The starting design was an antibody Fv modelled against a Cupin 2 conserved barrel domain-containing protein, with its heavy-chain and light-chain loops set along a helix near the target's C-terminus.

Target sequence: MHEPAADMPTVMDTPAATVQQQRDFGDATDFTGFSAERMQFSAGTDIAPLLEGLPDDTCQVPHWGYVLDGAIDVRYSDDTEEVDRAGDLFYWPPGHSVSVEEDSEIILFSPQAEHLAVFEHMASKMEDSDAPSP

Starting design: VH: EVQLVESGPGLVQPSQSLSITCTVSGFSLTNRGVHWVRQSPGKGLEWLGVIYRDDSKMYNAAFISRLSITKDNSKSQVFFKMNSLQPNDTAVYYCDRLYTDNDDRAYWGQGTLVTVSA VL: DVLMTQSPLSLPVSLGDQASISCRSSQTLDFFGGESKLEWYLQKPGQSPKLLIYKVSNRSYGVPDRFSGSGSGTDFTLKISRVEAEDLGVYYCFQSSLFPYTFGGGTKLEIK

Predicted structure:
């Protein structure tokens, strides 16, 4: 099966990032359900503040993916780091955070339910952390 | 006090678009997001989506192909648009400000009944 | 999507009785060591839903202490220690632990 980029639903659209997601991407009856994401990050994006409150203030969802354009700075909970560049395949184990210095684009495969829970956590951080009282 | 008020068309013909305006007061749309929920006899309560204070959106995948949520912060209005309505889209539509970690209250509008003729 | 199953569908009571309402999710609502985002709402006839309980066990502003919530993982309970006339209506559980957010089918609390 394939999913044309124009047909992939947009599930998050912010000034900092756009996420398109295809849920139920293939039959993996012996495995956890998987989603495929296409993510575009604007230069200077850092997701670390949105991960506060998760274990080690990091994303706990394993991700498999490919860098289409730009470069992703990855920091792990054990304080190791890597830079994933256009043309690289990657695997991010649980305990990671990402940032970009330049506009970047990736394809990402993730356990579906767990990644939806991380998106909800990040959405809640955006609502709670910066809202002034009336 | 915090209030949300839905204003909708009441009756919609099959295959037409639905537009509902949520007018909020007692808070700013630059500080809190607004969620949309509908209630029907056949499907009960269904969460449809949200627009956040920074204009970020999250949609229920079941509706994403025909749903658009926008807002005008200066008018304190949120706009709900859903295309291609069918009779089973007949429901009371609510806009809401849900509970958050910083606020232990939730606020729902009174709801607006939308009937899609059979 | 997470299916939220409530039981019973209808719960007839006498005033002053204890009432107990169950909500079961089709998958765990506990993620990453955090507490489930499980809520309870009461909808009275002709009204919109009103929040009673958030994060399983916390009472919303102004909710009497005769309401209590408990549970974890997939199994959640709302209890009313002494039912009053103002407590009658339809109770819904609701999860916001993961997208999309989903509601239970409701439990009608009504007089015998």
């Amino acid at each position: 099966m394939h999913e044309p980029a124009a047909d992939m639903p947009t599930v998050m659209d912010t000034p900092a990032a756009t996420v398109q997601q295809q849920r139920d991407f293939g039959d993996a009856t012996d495995f956890t359900g998987f989603s495929a994401e296409r993510m575009q990050f604007s230069a200077g994006t850092d997701i670390a503040p949105l991960l506060e409150g998760l274990p080690d203030d990091t994303c706990q969802v394993p991700h498999w993916g490919y860098v289409l354009d730009g470069a992703i700075d990855v920091r792990y909970s054990d304080d190791t780091e890597e830079v994933d560049r256009a043309g690289d395949l990657f695997y991010w184990p649980p305990g990671h955070s990402v940032s970009v210095e330049e506009d970047s684009e990736i394809i990402l495969f993730s356990p579906q339910a767990e990644h939806l829970a991380v998106f909800e956590h990040m959405a809640s951080k955006m609502e709670d952390s910066d809202a002034p009282s009336p | 006090e915090v209030q949300l008020v839905e204003s909708g068309p009441g009756l919609v013909q099959p295959s037409q678009s639905l537009s509902i305006t949520c007018t909020v007061s007692g808070f700013s749309l630059t500080n809190r997001g607004v969620h949309w929920v509908r209630q029907s006899p056949g499907k009960g309560l269904e969460w449809l989506g949200v627009i956040y204070r920074d204009d970020s959106k999250m949609y229920n995948a079941a509706f994403i192909s025909r749903l658009s949520i926008t807002k005008d912060n200066s008018k304190s209005q949120v706009f709900f648009k859903m295309n291609s309505l069918q009779p089973n889209d007949t429901a009371v539509y609510y806009c809401d400000r849900l509970y958050t970690d910083n606020d232990d209250r939730a606020y729902w509008g009174q709801g607006t009944l939308v009937t899609v003729s059979a | 999507d997470v299916l939220m199953t409530q039981s019973p569908l209808s719960l007839p009571v006498s005033l002053g009785d204890q009432a107990s309402i169950s909500c079961r999710s089709s998958q765990t609502l506990d993620f990453f060591g955090g507490e489930s985002k499980l809520e309870w709402y009461l909808q009275k006839p002709g009204q919109s839903p009103k929040l009673l309980i958030y994060k399983v066990s916390n009472r919303s502003y102004g909710v009497p202490d005769r309401f209590s919530g408990s549970g974890s993982g997939t199994d959640f309970t709302l209890k009313i220690s002494r039912v009053e006339a103002e407590d009658l209506g339809v109770y819904y559980c609701f999860q916001s632990s993961l997208f999309p957010y989903t509601f239970g089918g409701g439990t009608k609390l009504e007089i015998k």

Residues are numbered sequentially along each chain, not by an antibody scheme. Light-chain Phe31, Phe32, Leu98 and Phe99 lay against the target helix between Ala113 and Ala123, while light-chain Lys37 and Tyr101 paired with target Glu120. Farther along, heavy-chain Arg32, Gly33 and Tyr52 met target Glu127.

Each variant was built on the best design so far, called the working design, and compared with it. All structures and effects came from computation, not from experiment.

## Variant 1: light-chain positions 31 and 36

Following light-chain Phe31Pro + Ser36Asn, the complex was predicted to be less stable. Phe31 had rested on target Ala117, whereas Ser36 had no lasting contact. The variant could not be placed reliably on the target. Proline may have distorted the loop, but the replacements were not tested separately.

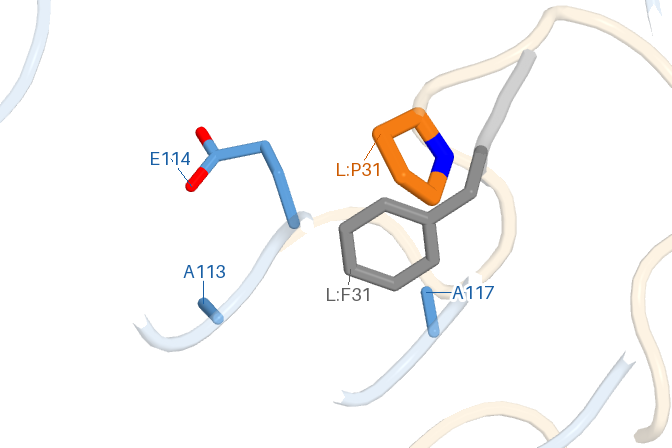
Light-chain Phe31Pro, with the old side chain in gray, the new one in orange, and target Ala113, Glu114 and Ala117 in blue. Dashes in these pictures mark polar contacts in a single prediction; the discussion ignores those that don't recur across predictions.

## Variant 2: light-chain position 32

The binder with light-chain Phe32Asp was expected to bind far less avidly than the working design. Phe32 had bridged target loop residues Leu54, Pro55, Gln60 and Val61 and target helix residues Glu114, Ala117 and Val118. No dependable binding geometry emerged with aspartate, probably because a carboxylate is costly to bury in a largely nonpolar patch.

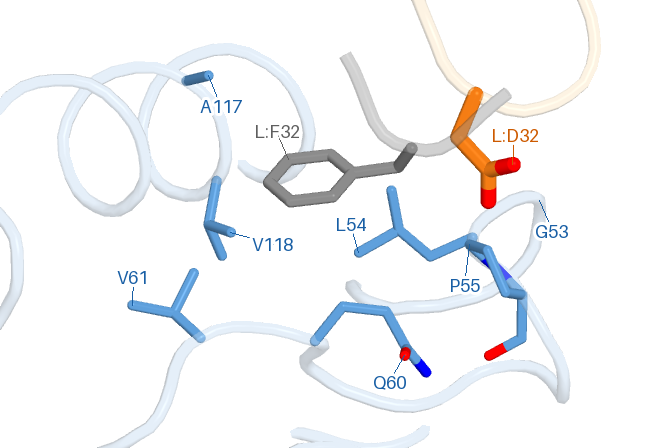
Light-chain Phe32Asp, overlaid on the earlier pose, near target Leu54, Pro55, Val61 and Val118.

## Variant 3: heavy-chain positions 31 and 32

For this binder, heavy-chain Asn31Lys + Arg32Ile hindered predicted binding. Asn31 had only grazed target Glu127, but Arg32 had formed a salt bridge with it. Isoleucine cannot supply that charge, which offered a plausible explanation, although the variant's placement was uncertain and the lysine may have contributed.

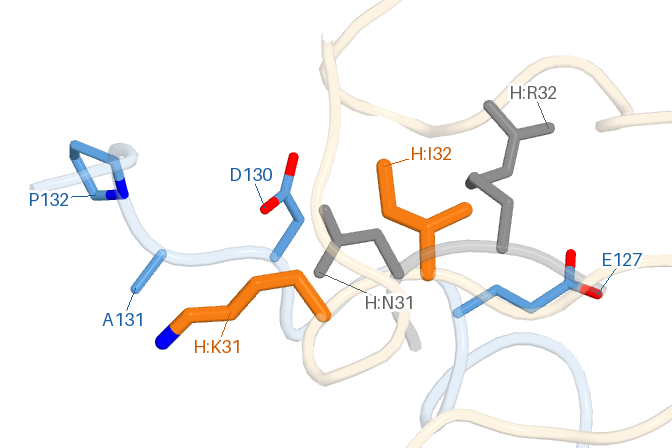
Heavy-chain Asn31Lys + Arg32Ile with target Glu127, Asp130, Ala131 and Pro132.

## Variant 4: light-chain position 99

Computationally, the binder carrying light-chain Phe99Ile bound very unfavorably compared with the working design. The ring had lain against target Phe119, Glu120 and Ala123, and no convincing complex was found without it. Isoleucine is also hydrophobic, so the site seemed to need the reach or flat shape of the ring.

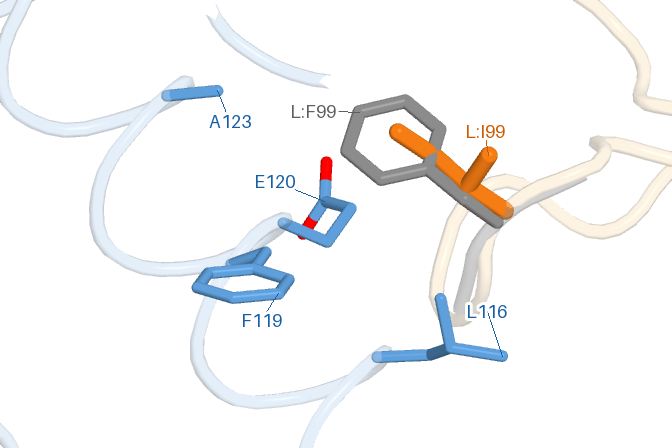
Light-chain Phe99Ile, overlaid on the earlier pose, with target Leu116, Phe119, Glu120 and Ala123.

## Variant 5: light-chain position 34

Predicted affinity for the target improved after light-chain Gly34Leu. Glycine had made no consistent contact, while leucine just reached target Gly53, Leu54 and His121. It may have extended the nonpolar surface beside light-chain Phe32, though these contacts were faint. This variant became the working design.

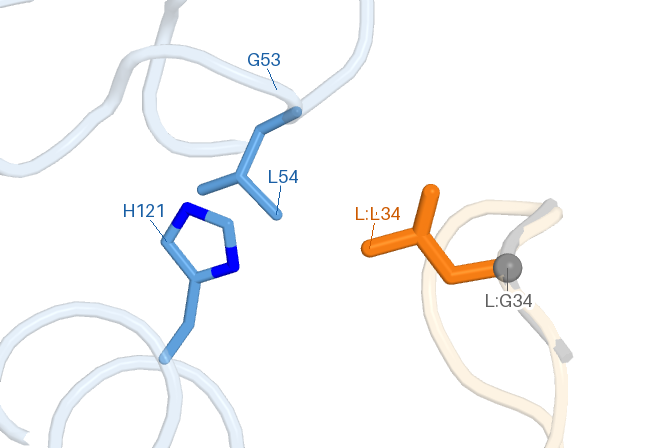
Light-chain Gly34Leu with target Gly53, Leu54 and His121.

## Variant 6: light-chain positions 99 and 101

Of the working design and the light-chain Phe99Tyr + Tyr101Asp variant, the better predicted binder was the working design. Tyr99 touched target Leu116 and Glu120, making a backbone hydrogen bond to the latter, but gave up target Phe119 and Ala123. At position 101, a hydrogen bond to target Glu120 gave way to a nearby negative charge.

Light-chain Lys37 also lost its salt bridge to that glutamate, and heavy-chain Arg53 its hydrogen bond to the backbone of target Met126. Charge repulsion was a likely contributor, but its effect was not isolated.

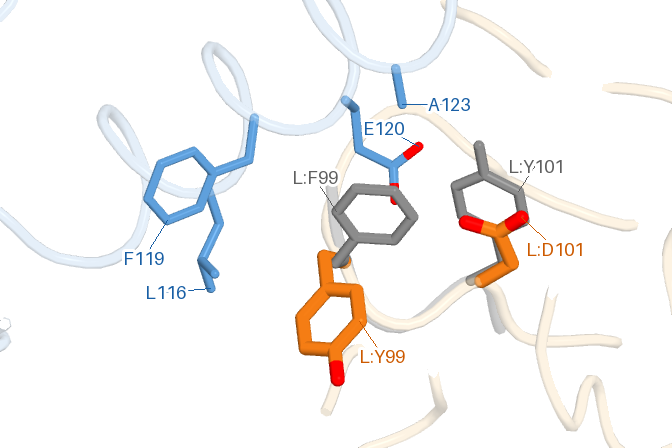
Light-chain Phe99Tyr + Tyr101Asp with target Leu116, Phe119, Glu120 and Ala123.

## Variant 7: light-chain positions 32 and 98

Following light-chain Phe32Leu + Leu98Ile, the modelled complex was about equally stable. Leu32 kept only target Leu54, Ala117 and Val118, and Ile98 kept target Ala113 and Ala117 but lost Leu116. Perhaps in compensation, light-chain Leu34 settled against target Leu54, and heavy-chain Arg53 gained a backbone hydrogen bond to target Glu127.

Together with the aspartate result, this suggested that position 32 depended more on nonpolar character than on a ring. Neither replacement was kept.

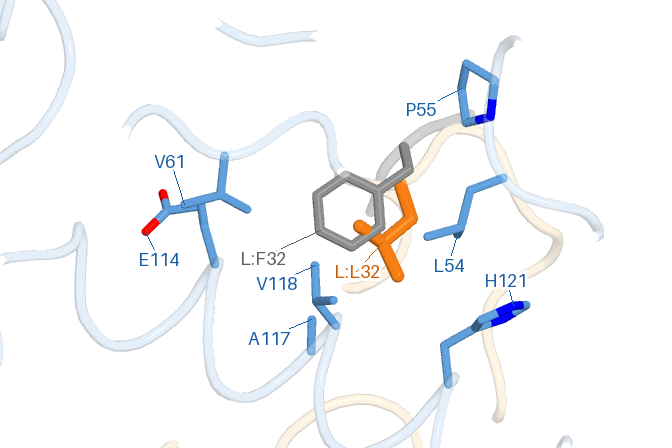
Light-chain Phe32Leu with target residues including Leu54, Ala117 and Val118.

## Variant 8: heavy-chain positions 33 and 98

The binder with heavy-chain Gly33Ala + Leu98Arg was expected to bind more avidly than the working design. Like glycine, Ala33 hydrogen-bonded through its backbone to target Glu127, but it also packed against that residue. Leu98 had no regular target partner, whereas Arg98 brushed the same glutamate and may have offered a favorable charge.

Heavy-chain Asn31 gained packing and a backbone hydrogen bond with target Ser129, and heavy-chain Arg32 came to lie against target Asp128. The gains apparently outweighed lost contacts between heavy-chain Arg53 and target Met126, light-chain Lys37 and target Ser124, and light-chain Phe99 and target Phe119. Both replacements were carried forward, their separate contributions unknown.

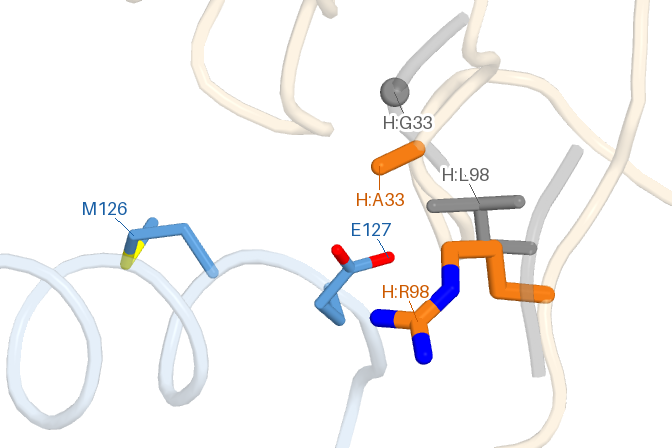
Heavy-chain Gly33Ala + Leu98Arg with target Met126 and Glu127.

## Variant 9: heavy-chain position 33 and light-chain position 31

Heavy-chain Ala33Ile + light-chain Phe31Ile greatly hindered predicted binding. Ala33 had sat closely against target Glu127, and Phe31 had by now covered target Ala113, Glu114 and Ala117. The variant gave no trustworthy pose. Isoleucine may have crowded a backbone hydrogen bond that glycine and alanine both allowed, although the light-chain replacement could also have mattered.

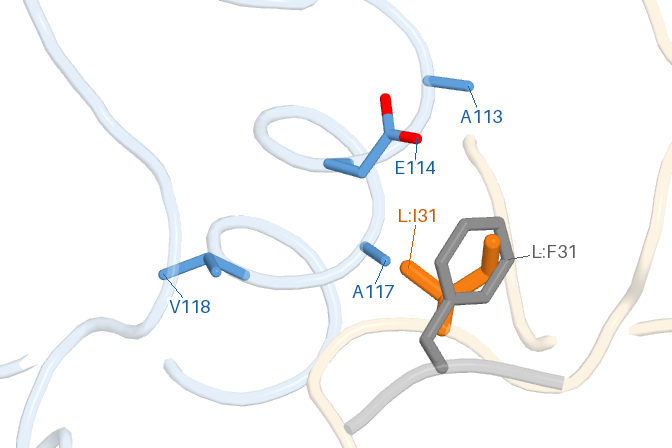
Light-chain Phe31Ile, overlaid on the earlier pose, with target Ala113, Glu114, Ala117 and Val118.

## Variant 10: heavy-chain position 104

Computationally, the binder carrying heavy-chain Asp104Pro bound unfavorably compared with the working design. Neither residue consistently touched the target, so the contacts did not explain the result. Proline might have altered the shape of the third heavy-chain binding loop.

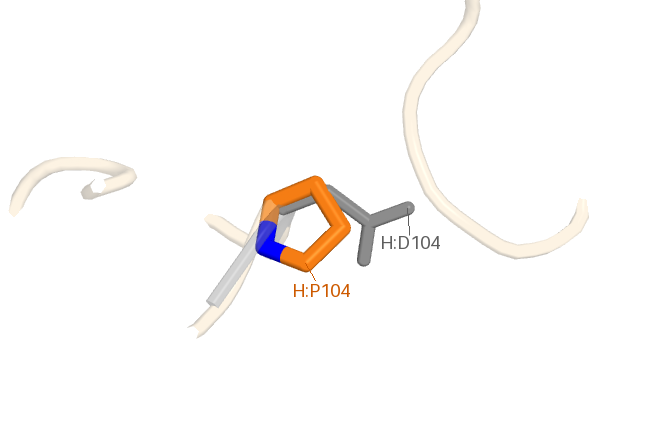
Heavy-chain Asp104Pro, with the old binder overlaid on the new pose and no target residue near enough to draw.

## Variant 11: light-chain positions 27 and 31

Predicted affinity was essentially unchanged after light-chain Gln27Tyr + Phe31Asn. Gln27 had skimmed target Ala113, whereas tyrosine rested on it and hydrogen-bonded to target Glu114. Asn31 surrendered the ring's contacts with the helix, but light-chain Leu34 and Phe99 gained packing on target Leu54 and Phe119, respectively. Gains and losses may have cancelled, and the working design was retained.

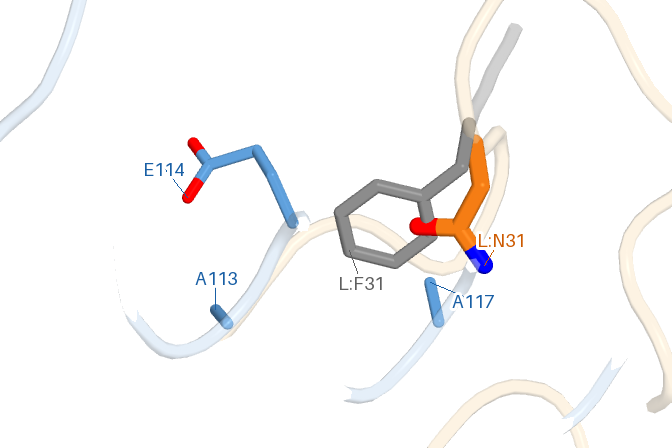
Light-chain Phe31Asn with target Ala113, Glu114 and Ala117.

## Variant 12: light-chain position 31

Between the working design and the light-chain Phe31Tyr variant, neither was clearly the better predicted binder. Tyrosine stayed against target Glu114 and Ala117 but left Ala113, while light-chain Phe99 regained target Phe119. The added hydroxyl appeared tolerable but brought no evident benefit, so phenylalanine stayed.

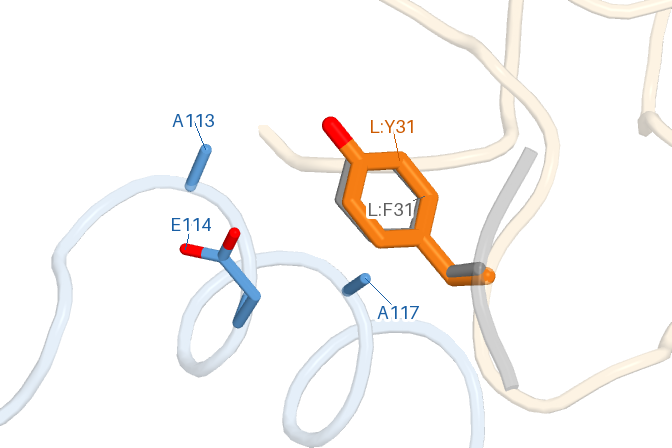
Light-chain Phe31Tyr with target Ala113, Glu114 and Ala117.

## Variant 13: light-chain positions 27 and 34

Following light-chain Gln27Asp + Leu34Tyr, the complex was predicted to be much less stable. Asp27 lost glutamine's glancing contact with target Ala113, while Tyr34 pressed on target Leu54, which leucine had only grazed. Elsewhere, light-chain Phe32 lost packing on target Glu114, heavy-chain Asn31 lost packing on target Ser129, and heavy-chain Arg53 lost a backbone hydrogen bond with target Met126.

The bulky tyrosine may have shifted the binder, or the aspartate may have been repelled by target Glu114.

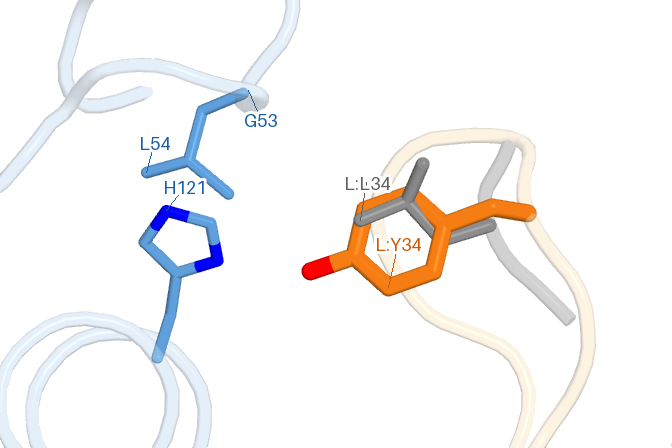
Light-chain Leu34Tyr near target Gly53, Leu54 and His121, with the old binder overlaid on the new pose.

## Variant 14: light-chain positions 34 and 101

The binder with light-chain Leu34Tyr + Tyr101Trp was expected to bind far less avidly than the working design. Leu34 had lightly touched target Gly53 and Leu54, and Tyr101 had hydrogen-bonded to target Glu120. The new contacts could not be established. Tryptophan lacks the tyrosine hydroxyl, and either larger side chain could have caused crowding. Both variants containing Tyr34 fared badly, but neither tested it alone.

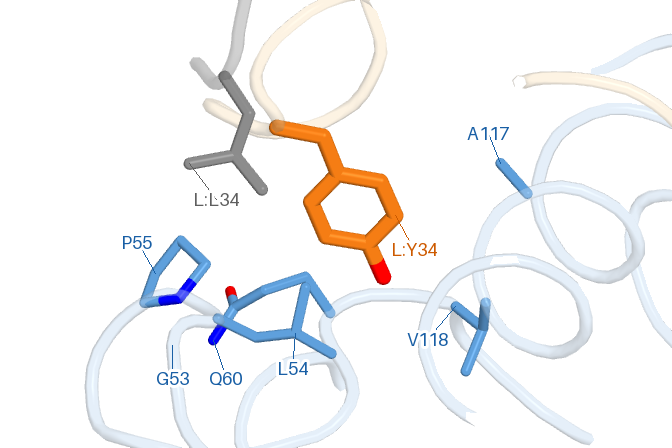
Light-chain Leu34Tyr with target residues including Gly53, Leu54 and Pro55.

## Variant 15: light-chain positions 36 and 96

For this binder, light-chain Ser36Ile + Ser96Ala helped predicted binding. Both before and after, position 36 had no persistent target contact and position 96 merely brushed target Glu120. The effect was therefore probably indirect, perhaps through loop shape. Light-chain Leu34 now packed against target Leu54 and His121, and light-chain Phe99 recovered target Phe119, although light-chain Phe32 lost target Ala117. Both replacements were kept.

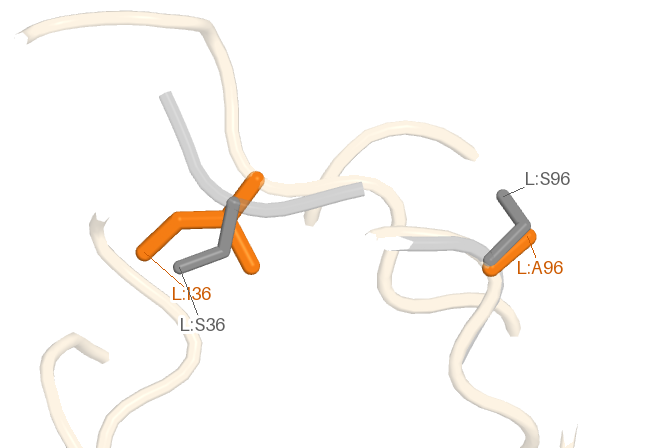
Light-chain Ser36Ile + Ser96Ala, with no target residue near enough to draw.

## The final design and the target's preferences

Variant 15 was the best design overall, with far better predicted binding than the start and a confidently modelled interface. It carried heavy-chain Gly33Ala + Leu98Arg and light-chain Gly34Leu + Ser36Ile + Ser96Ala.

Final design: VH: EVQLVESGPGLVQPSQSLSITCTVSGFSLTNRAVHWVRQSPGKGLEWLGVIYRDDSKMYNAAFISRLSITKDNSKSQVFFKMNSLQPNDTAVYYCDRRYTDNDDRAYWGQGTLVTVSA VL: DVLMTQSPLSLPVSLGDQASISCRSSQTLDFFGLEIKLEWYLQKPGQSPKLLIYKVSNRSYGVPDRFSGSGSGTDFTLKISRVEAEDLGVYYCFQASLFPYTFGGGTKLEIK

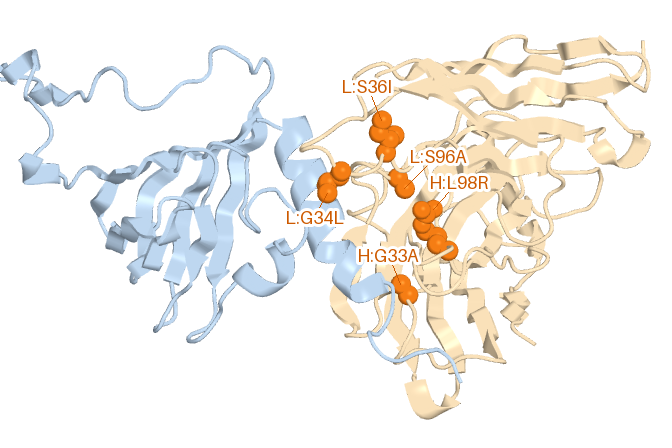
The whole final complex, with the target in pale blue, the binder in pale orange, and side chains that differ from the start as orange spheres.

The predictions favored nonpolar light-chain side chains along the target helix and its neighboring loop: phenylalanine at 99, a sizeable hydrophobic residue at 32, and leucine at 34. Light-chain position 31 was more permissive, accepting tyrosine, or asparagine when accompanied by Tyr27. Light-chain Ile36 and Ala96 were favored as a pair despite little direct contact.

The target's acidic residues called for positive charges and hydrogen-bond donors. In the final model, light-chain Lys37 and Tyr101 held target Glu120, and heavy-chain Ala33 and His35 held target Glu127, with heavy-chain Arg98 nearby. Heavy-chain Arg32, Arg53, Thr100 and Asn102 gathered around target Asp128.

The clearest changes to avoid, each tested alone, were aspartate at light-chain 32, isoleucine at light-chain 99 and proline at heavy-chain 104. Less certainly, the paired predictions argued against losing heavy-chain Arg32 or light-chain Tyr101, enlarging heavy-chain 33 beyond alanine, and placing tyrosine at light-chain 34.